User: The target is a flavodoxin-like domain-containing protein from Pseudomonadota.

Target sequence: MAVVRIFVGTVFGNAQQVAEHAIKLFAQAGHDAQTAIPEQAEFIAEGVDLLLICTSTTGQGDIPDDLVPLFVGLRDTLPQLPGRKAAVVGLGDSSYDNFAGGGRQFIDLFEEMGLPLTQEPLIIDACEDSDPVAASRDWLTELAGKL

Starting binder: QEITKEEVVENMHYYAYKELKDKELSEEMKKKLAELLSSKDYKEAHKVLREIAKLYKKEQGKEFPYIW

The predicted pose of the binder on its target:
């Protein structure tokens, strides 16, 4: 049994739907998963095994406003989180110049922090998939199996 | 606290309207916005929203600010 905390950045609600699907899938696999307030104190809290980012992207490739306080806090302080792992689901649209910049910025930040990823990040492209919940199902199943 | 596909569609309507309401819109854009605002099916709404984003870039010279 692993403890999972999910930090959501969304505009329309698609990333929130992915996170809600993840909670159900992780519970079926015997894990304790829930969304958390996107603030640094919640991210660095002890007793969490997996820190999952589910985020959309704005048109300039930016992180949605929901996740900005978390991102800035982590970037400014670069906390070290030994024993913790991360995972990233990023939504984007490859017809935009800065494809999936929301998720990619977290990937880069976690590399700088030395925070290991459990598996290769999932980037979901609106050009290829109309339903991010369905597109995330197999990836989330694989992630649950590694916890 | 679960968000529904219907709520996602409502958010697509809201943010597209919010971006476009104060702009001088071409007849083509006015038609696309009306099509979006009358759509209720997620797949249909998302398709029209992406068409709006492409038209917006063509007409405004910059990326539509809202992605998925």

Reply: All structures and binding outcomes here are computed predictions, untested by experiment.

User: What happens with asparagine in place of binder Val8 and Lys43, and tyrosine in place of Phe64?

Reply: Val8 contacts target Phe12 and Gly13, Lys43 meets target Ser130, and Phe64 grazes the surface. The mutant underperforms badly in silico, with no reliable pose. Polar asparagine may suit the target's Phe12 ring poorly.

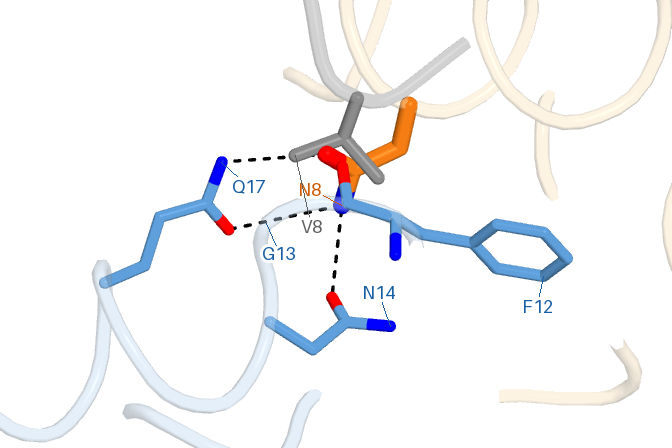
Asparagine (orange) in place of Val8 (gray), beside target Phe12 and Gly13 (blue). These views use one predicted model apiece and draw its polar contacts as dashes; the discussion ignores those that don't recur across predictions.

User: Glutamine in place of Glu7, methionine in place of Tyr42, tryptophan in place of Glu63?

Reply: Glu7 has no steady partner, while Tyr42 hydrogen-bonds to target Asn14 and Ser130, and Glu63 to target Asp97's backbone. This underperforms in silico. Tryptophan rests against target Tyr96, but those bonds vanish, probably explaining the decline.

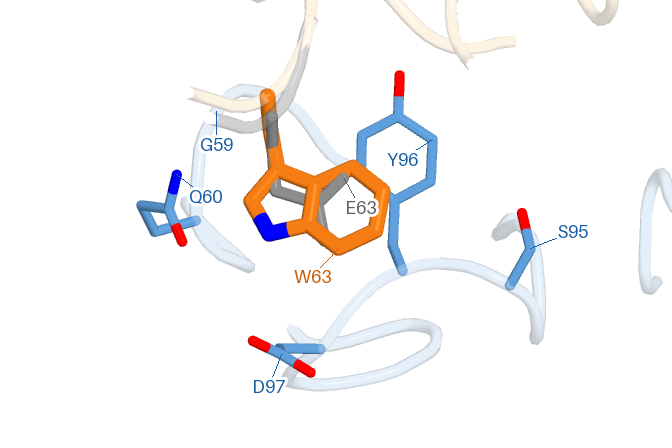
Tryptophan in place of Glu63, near target Tyr96 and Asp97.

User: Lysine in place of Glu2, tryptophan in place of Met12, arginine in place of Ile67?

Reply: The originals contact target Lys24, Phe12 and Thr57, respectively. The mutant heavily underperforms in silico and has no dependable placement. Charge reversal or crowding could be responsible.

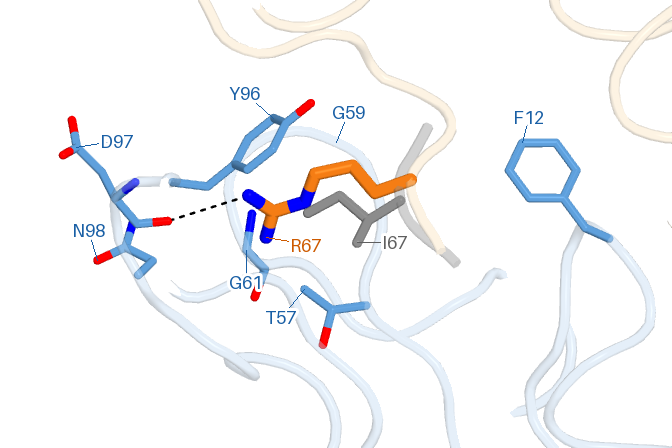
Arginine in place of Ile67, near target Thr57 and Tyr96.

User: Isoleucine in place of Val8, methionine in place of His46, glycine in place of Ala53, glutamine in place of Trp68?

Reply: Val8 meets target Phe12, terminal Trp68 lies against target Leu91 and Ile124, and the others make marginal contact. This outperforms the start in silico and becomes the working design. Ile8 additionally reaches target Asn14 and Gln17, while Gln68 hydrogen-bonds to target Gly92's backbone. Either may help.

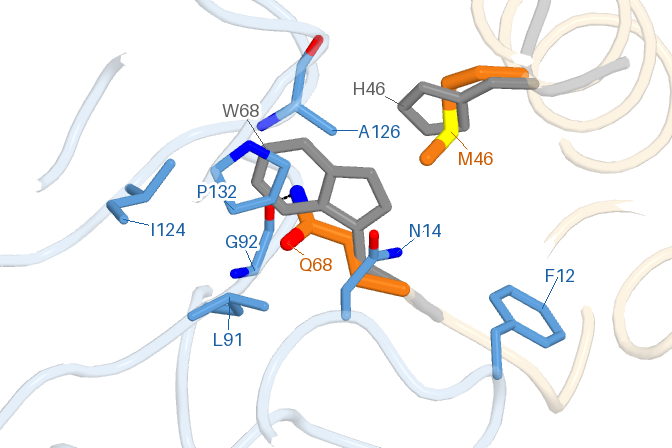
Glutamine in place of Trp68 and methionine in place of His46, with target Asn14, Leu91 and Gly92.

User: Isoleucine in place of Lys5, histidine in place of Ile8, methionine in place of Glu63?

Reply: Lys5 forms a salt bridge with target Asp131, Ile8 covers target Phe12, and Glu63 bonds to target Asp97. In silico this underperforms severely, without a credible pose, perhaps because polar links are removed.

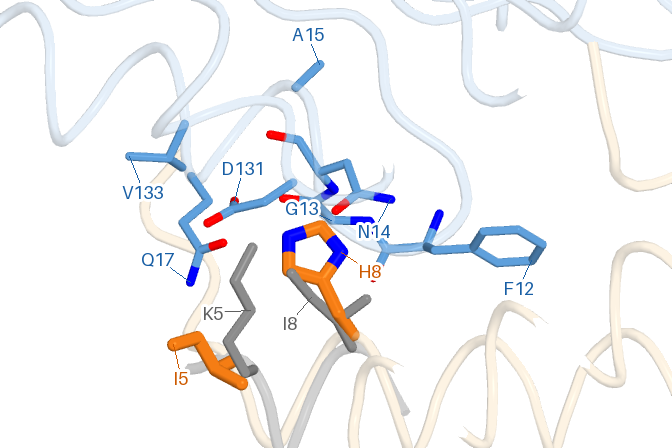
Histidine in place of Ile8 and isoleucine in place of Lys5, overlaid on the earlier pose near target Phe12 and Asp131.

User: Tryptophan in place of Met12, serine in place of Tyr42, leucine in place of Phe64, glutamine in place of Pro65?

Reply: These residues meet target Phe12, Asn14, Tyr96 (faintly) and Gly59, respectively. The mutant underperforms greatly in silico. Its placement is too uncertain for contacts to explain why.

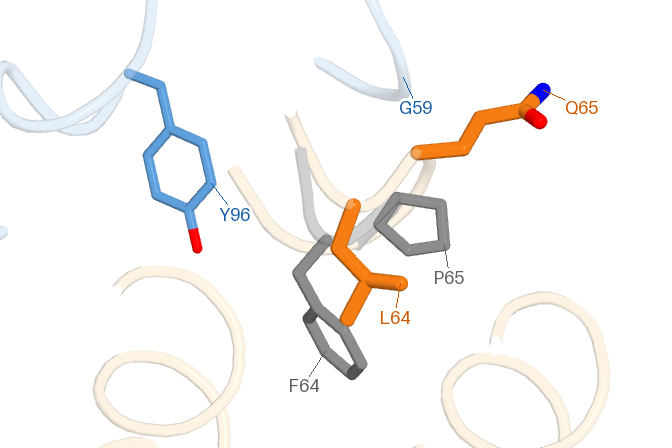
Glutamine in place of Pro65 and leucine in place of Phe64, near target Gly59 and Tyr96.

User: Asparagine in place of Lys5, glutamine in place of Met46?

Reply: Lys5 engages target Gln17 and Asp131, and Met46 skims target Ser130. The pair underperforms in silico. Asn5 still bonds to target Gln17, but the salt bridge and binder Tyr42's hold on target Ser130 disappear, both plausible costs.

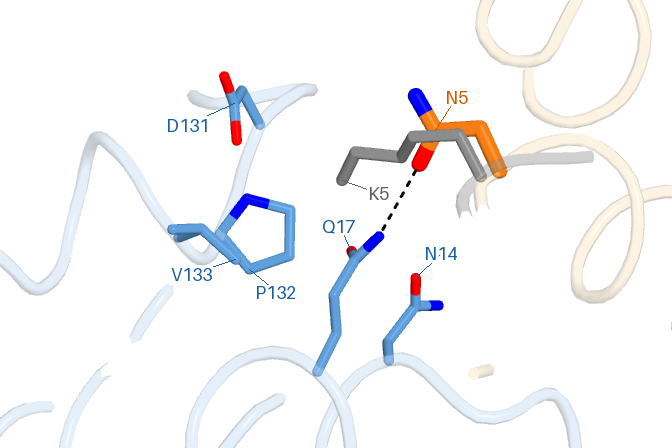
Asparagine in place of Lys5, near target Gln17 and Asp131.

User: Lysine in place of Ile3, methionine in place of Ile8, phenylalanine in place of Glu63?

Reply: Both isoleucines sit against target Gly13 and Gln17, and Glu63 bonds to target Asp97. This sharply underperforms in silico, yielding no trustworthy pose. Losing compact, branched side chains may contribute.

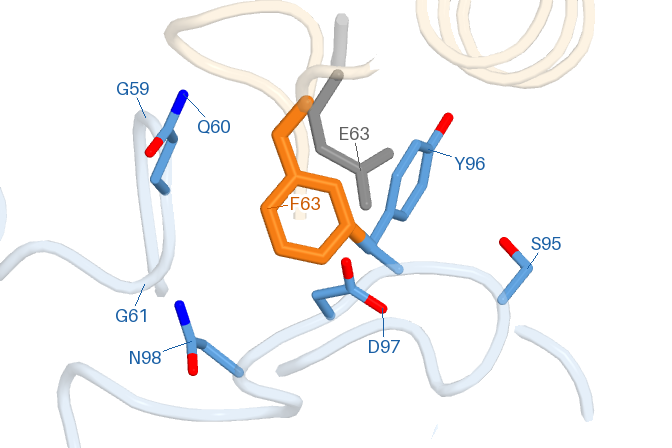
Phenylalanine in place of Glu63, near target Tyr96 and Asp97.

User: Histidine in place of Ile8, leucine in place of Tyr42?

Reply: Both originals touch target Asn14 from separate helices. The mutant underperforms by far in silico, with no clear docking. Leucine cannot reproduce tyrosine's hydrogen bonds, and histidine may fit poorly.

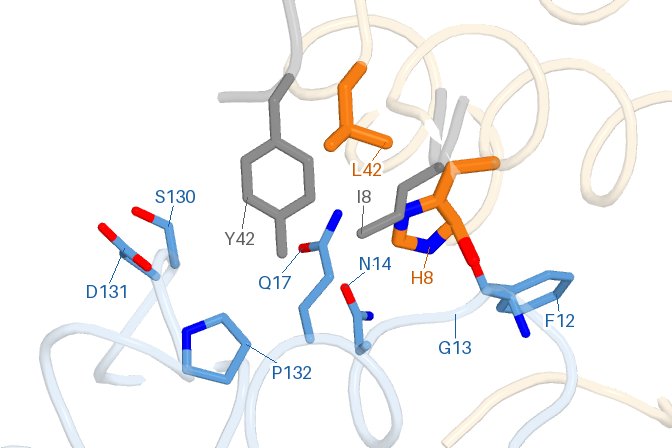
Histidine in place of Ile8 and leucine in place of Tyr42, around target Asn14.

User: Isoleucine in place of Tyr42, tyrosine in place of Glu63?

Reply: Tyr42 bonds to target Asn14 and Ser130, and Glu63 to target Asp97. In silico, the result underperforms badly. Tyr63 also bonds to target Asp97, but Ile42 only brushes the surface, suggesting that position 42's bonds matter.

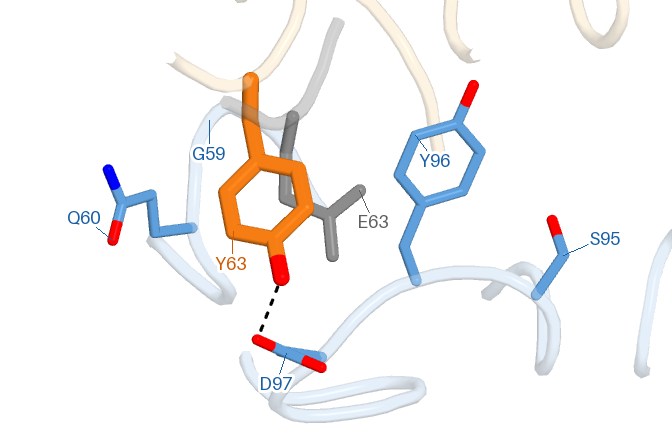
Tyrosine in place of Glu63, near target Gln60, Tyr96 and Asp97.

User: Aspartate in place of Lys5, and glutamine in place of both Glu35 and Ile67?

Reply: Lys5 pairs with target Asp131, Glu35 has no lasting contact, and Ile67 touches target Thr57 and Tyr96. This outperforms in silico and becomes the working design. Gln67 hydrogen-bonds to the target backbone at Thr57, Asp93, Asn98 and Ala100. Its amide seems to suit these loops well enough to outweigh the lost salt bridge.

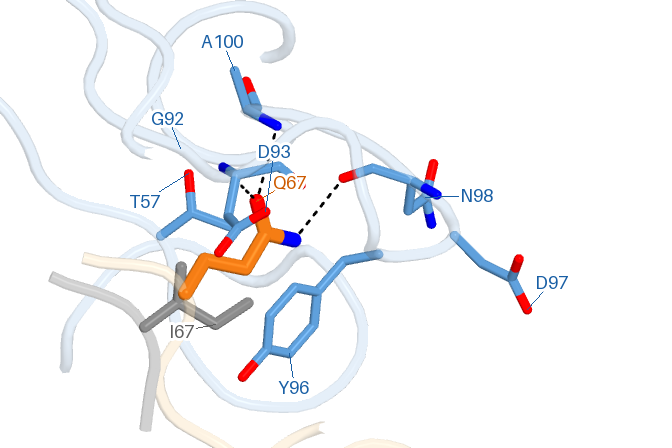
Glutamine in place of Ile67, among target Thr57, Asp93, Asn98 and Ala100.

User: Lysine in place of Asp5, alanine in place of Gly53?

Reply: Asp5 bonds to target Gln17, and Gly53 grazes target Tyr96. The double reversion outperforms in silico and is the new working design. Lys5 regains its salt bridge with target Asp131, likely helping, while alanine may steady the third helix.

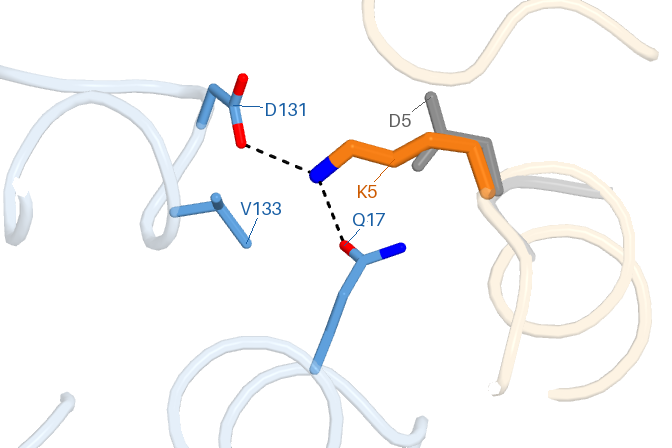
Lysine in place of Asp5, near target Gln17 and Asp131.

User: Tryptophan in place of Thr4, tyrosine in place of Lys57, methionine in place of Glu63?

Reply: Thr4 brushes target Gln17, while Lys57 and Glu63 hold target Asp97 by a salt bridge and a hydrogen bond. The mutant strongly underperforms in silico. Trp4 reaches target Val133, but both links to Asp97 go, probably costing more.

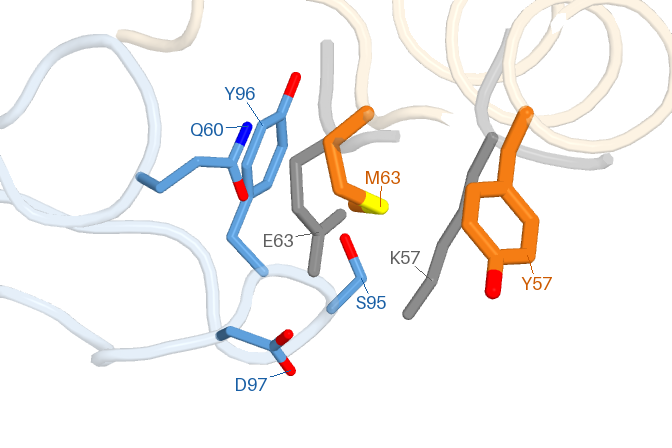
Methionine in place of Glu63 and tyrosine in place of Lys57, near target Tyr96 and Asp97.

User: Arginine in place of Glu2, glycine in place of Arg50, proline in place of Glu63?

Reply: The originals engage target Lys24, Asp93 and Asp97, respectively. This underperforms by a wide margin in silico. Arg2 pairs with target Glu20, apparently too little compensation when Gly50 loses contact and Pro63 keeps only target Tyr96.

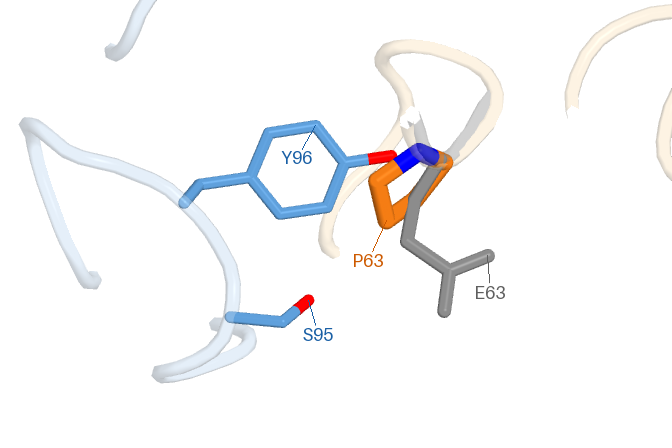
Proline in place of Glu63, near target Ser95 and Tyr96, with the old binder overlaid on the new pose.

User: Tryptophan in place of Phe64, tyrosine in place of Gln67?

Reply: Phe64's backbone bonds to target Tyr96, and Gln67's side chain to target Asp93, Asn98 and Ala100. In silico the mutant underperforms. Tyr67 lies along target Thr57 to Gly59, but those bonds are gone, suggesting that bulk cannot replace them.

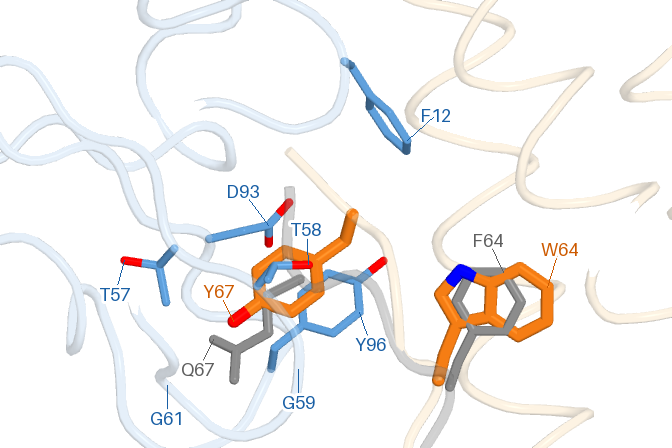
Tyrosine in place of Gln67 and tryptophan in place of Phe64, near target Thr57 and Tyr96, with the old binder overlaid on the new pose.

User: Phenylalanine in place of Ile3, methionine in place of Ile8, glutamate in place of Met46?

Reply: The isoleucines cover target Gly13 and Gln17, and Met46 skims target Ser130. This underperforms severely in silico, leaving the pose unresolved. Altered packing or added charge near an acidic surface may be responsible.

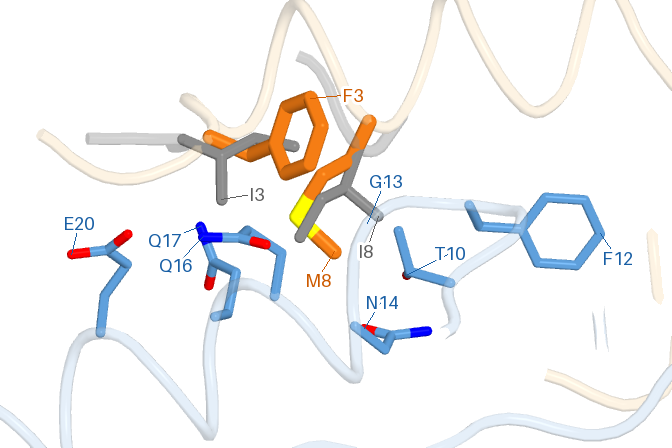
Phenylalanine in place of Ile3 and methionine in place of Ile8, near target Gly13 and Gln17.

User: Which design is best overall, and what does this target want?

Reply: The working design with Lys5 and Ala53 restored far outperforms the start in silico, with a confidently predicted interface. Its retained mutations give Ile8, Gln35, Met46, Gln67 and Gln68.

Final binder: QEITKEEIVENMHYYAYKELKDKELSEEMKKKLAQLLSSKDYKEAMKVLREIAKLYKKEQGKEFPYQQ

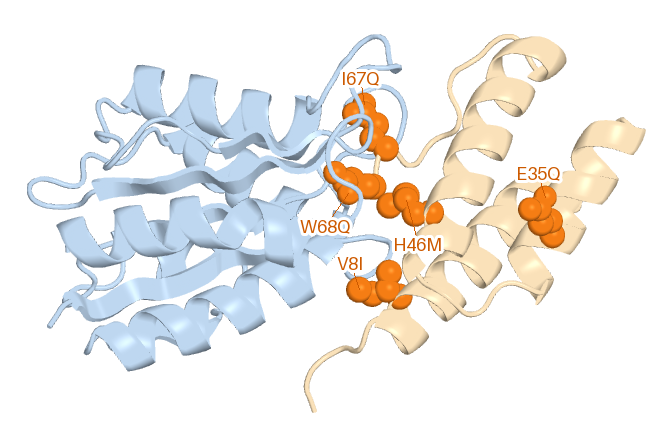
The final complex, with the target pale blue, the binder pale orange and changed side chains as orange spheres.

Reply: The predictions favor hydrophobic binder residues Ile3, Ile8, Met12, Tyr15, Leu49 and Tyr66 around target Phe12 and Gly13. They also favor glutamines at binder positions 67 and 68, whose amides bond to the target's loop backbones, and hydrogen bonding from binder Tyr42 and Glu63. Positive binder residues Lys5, Arg50 and Lys57 complement target Asp131, Asp93 and Asp97.

They disfavor trading those polar links for bulk, enlarging binder Met12 to tryptophan, or replacing Ile3 and Ile8. Because the mutations come in groups, each single-position preference remains an inference.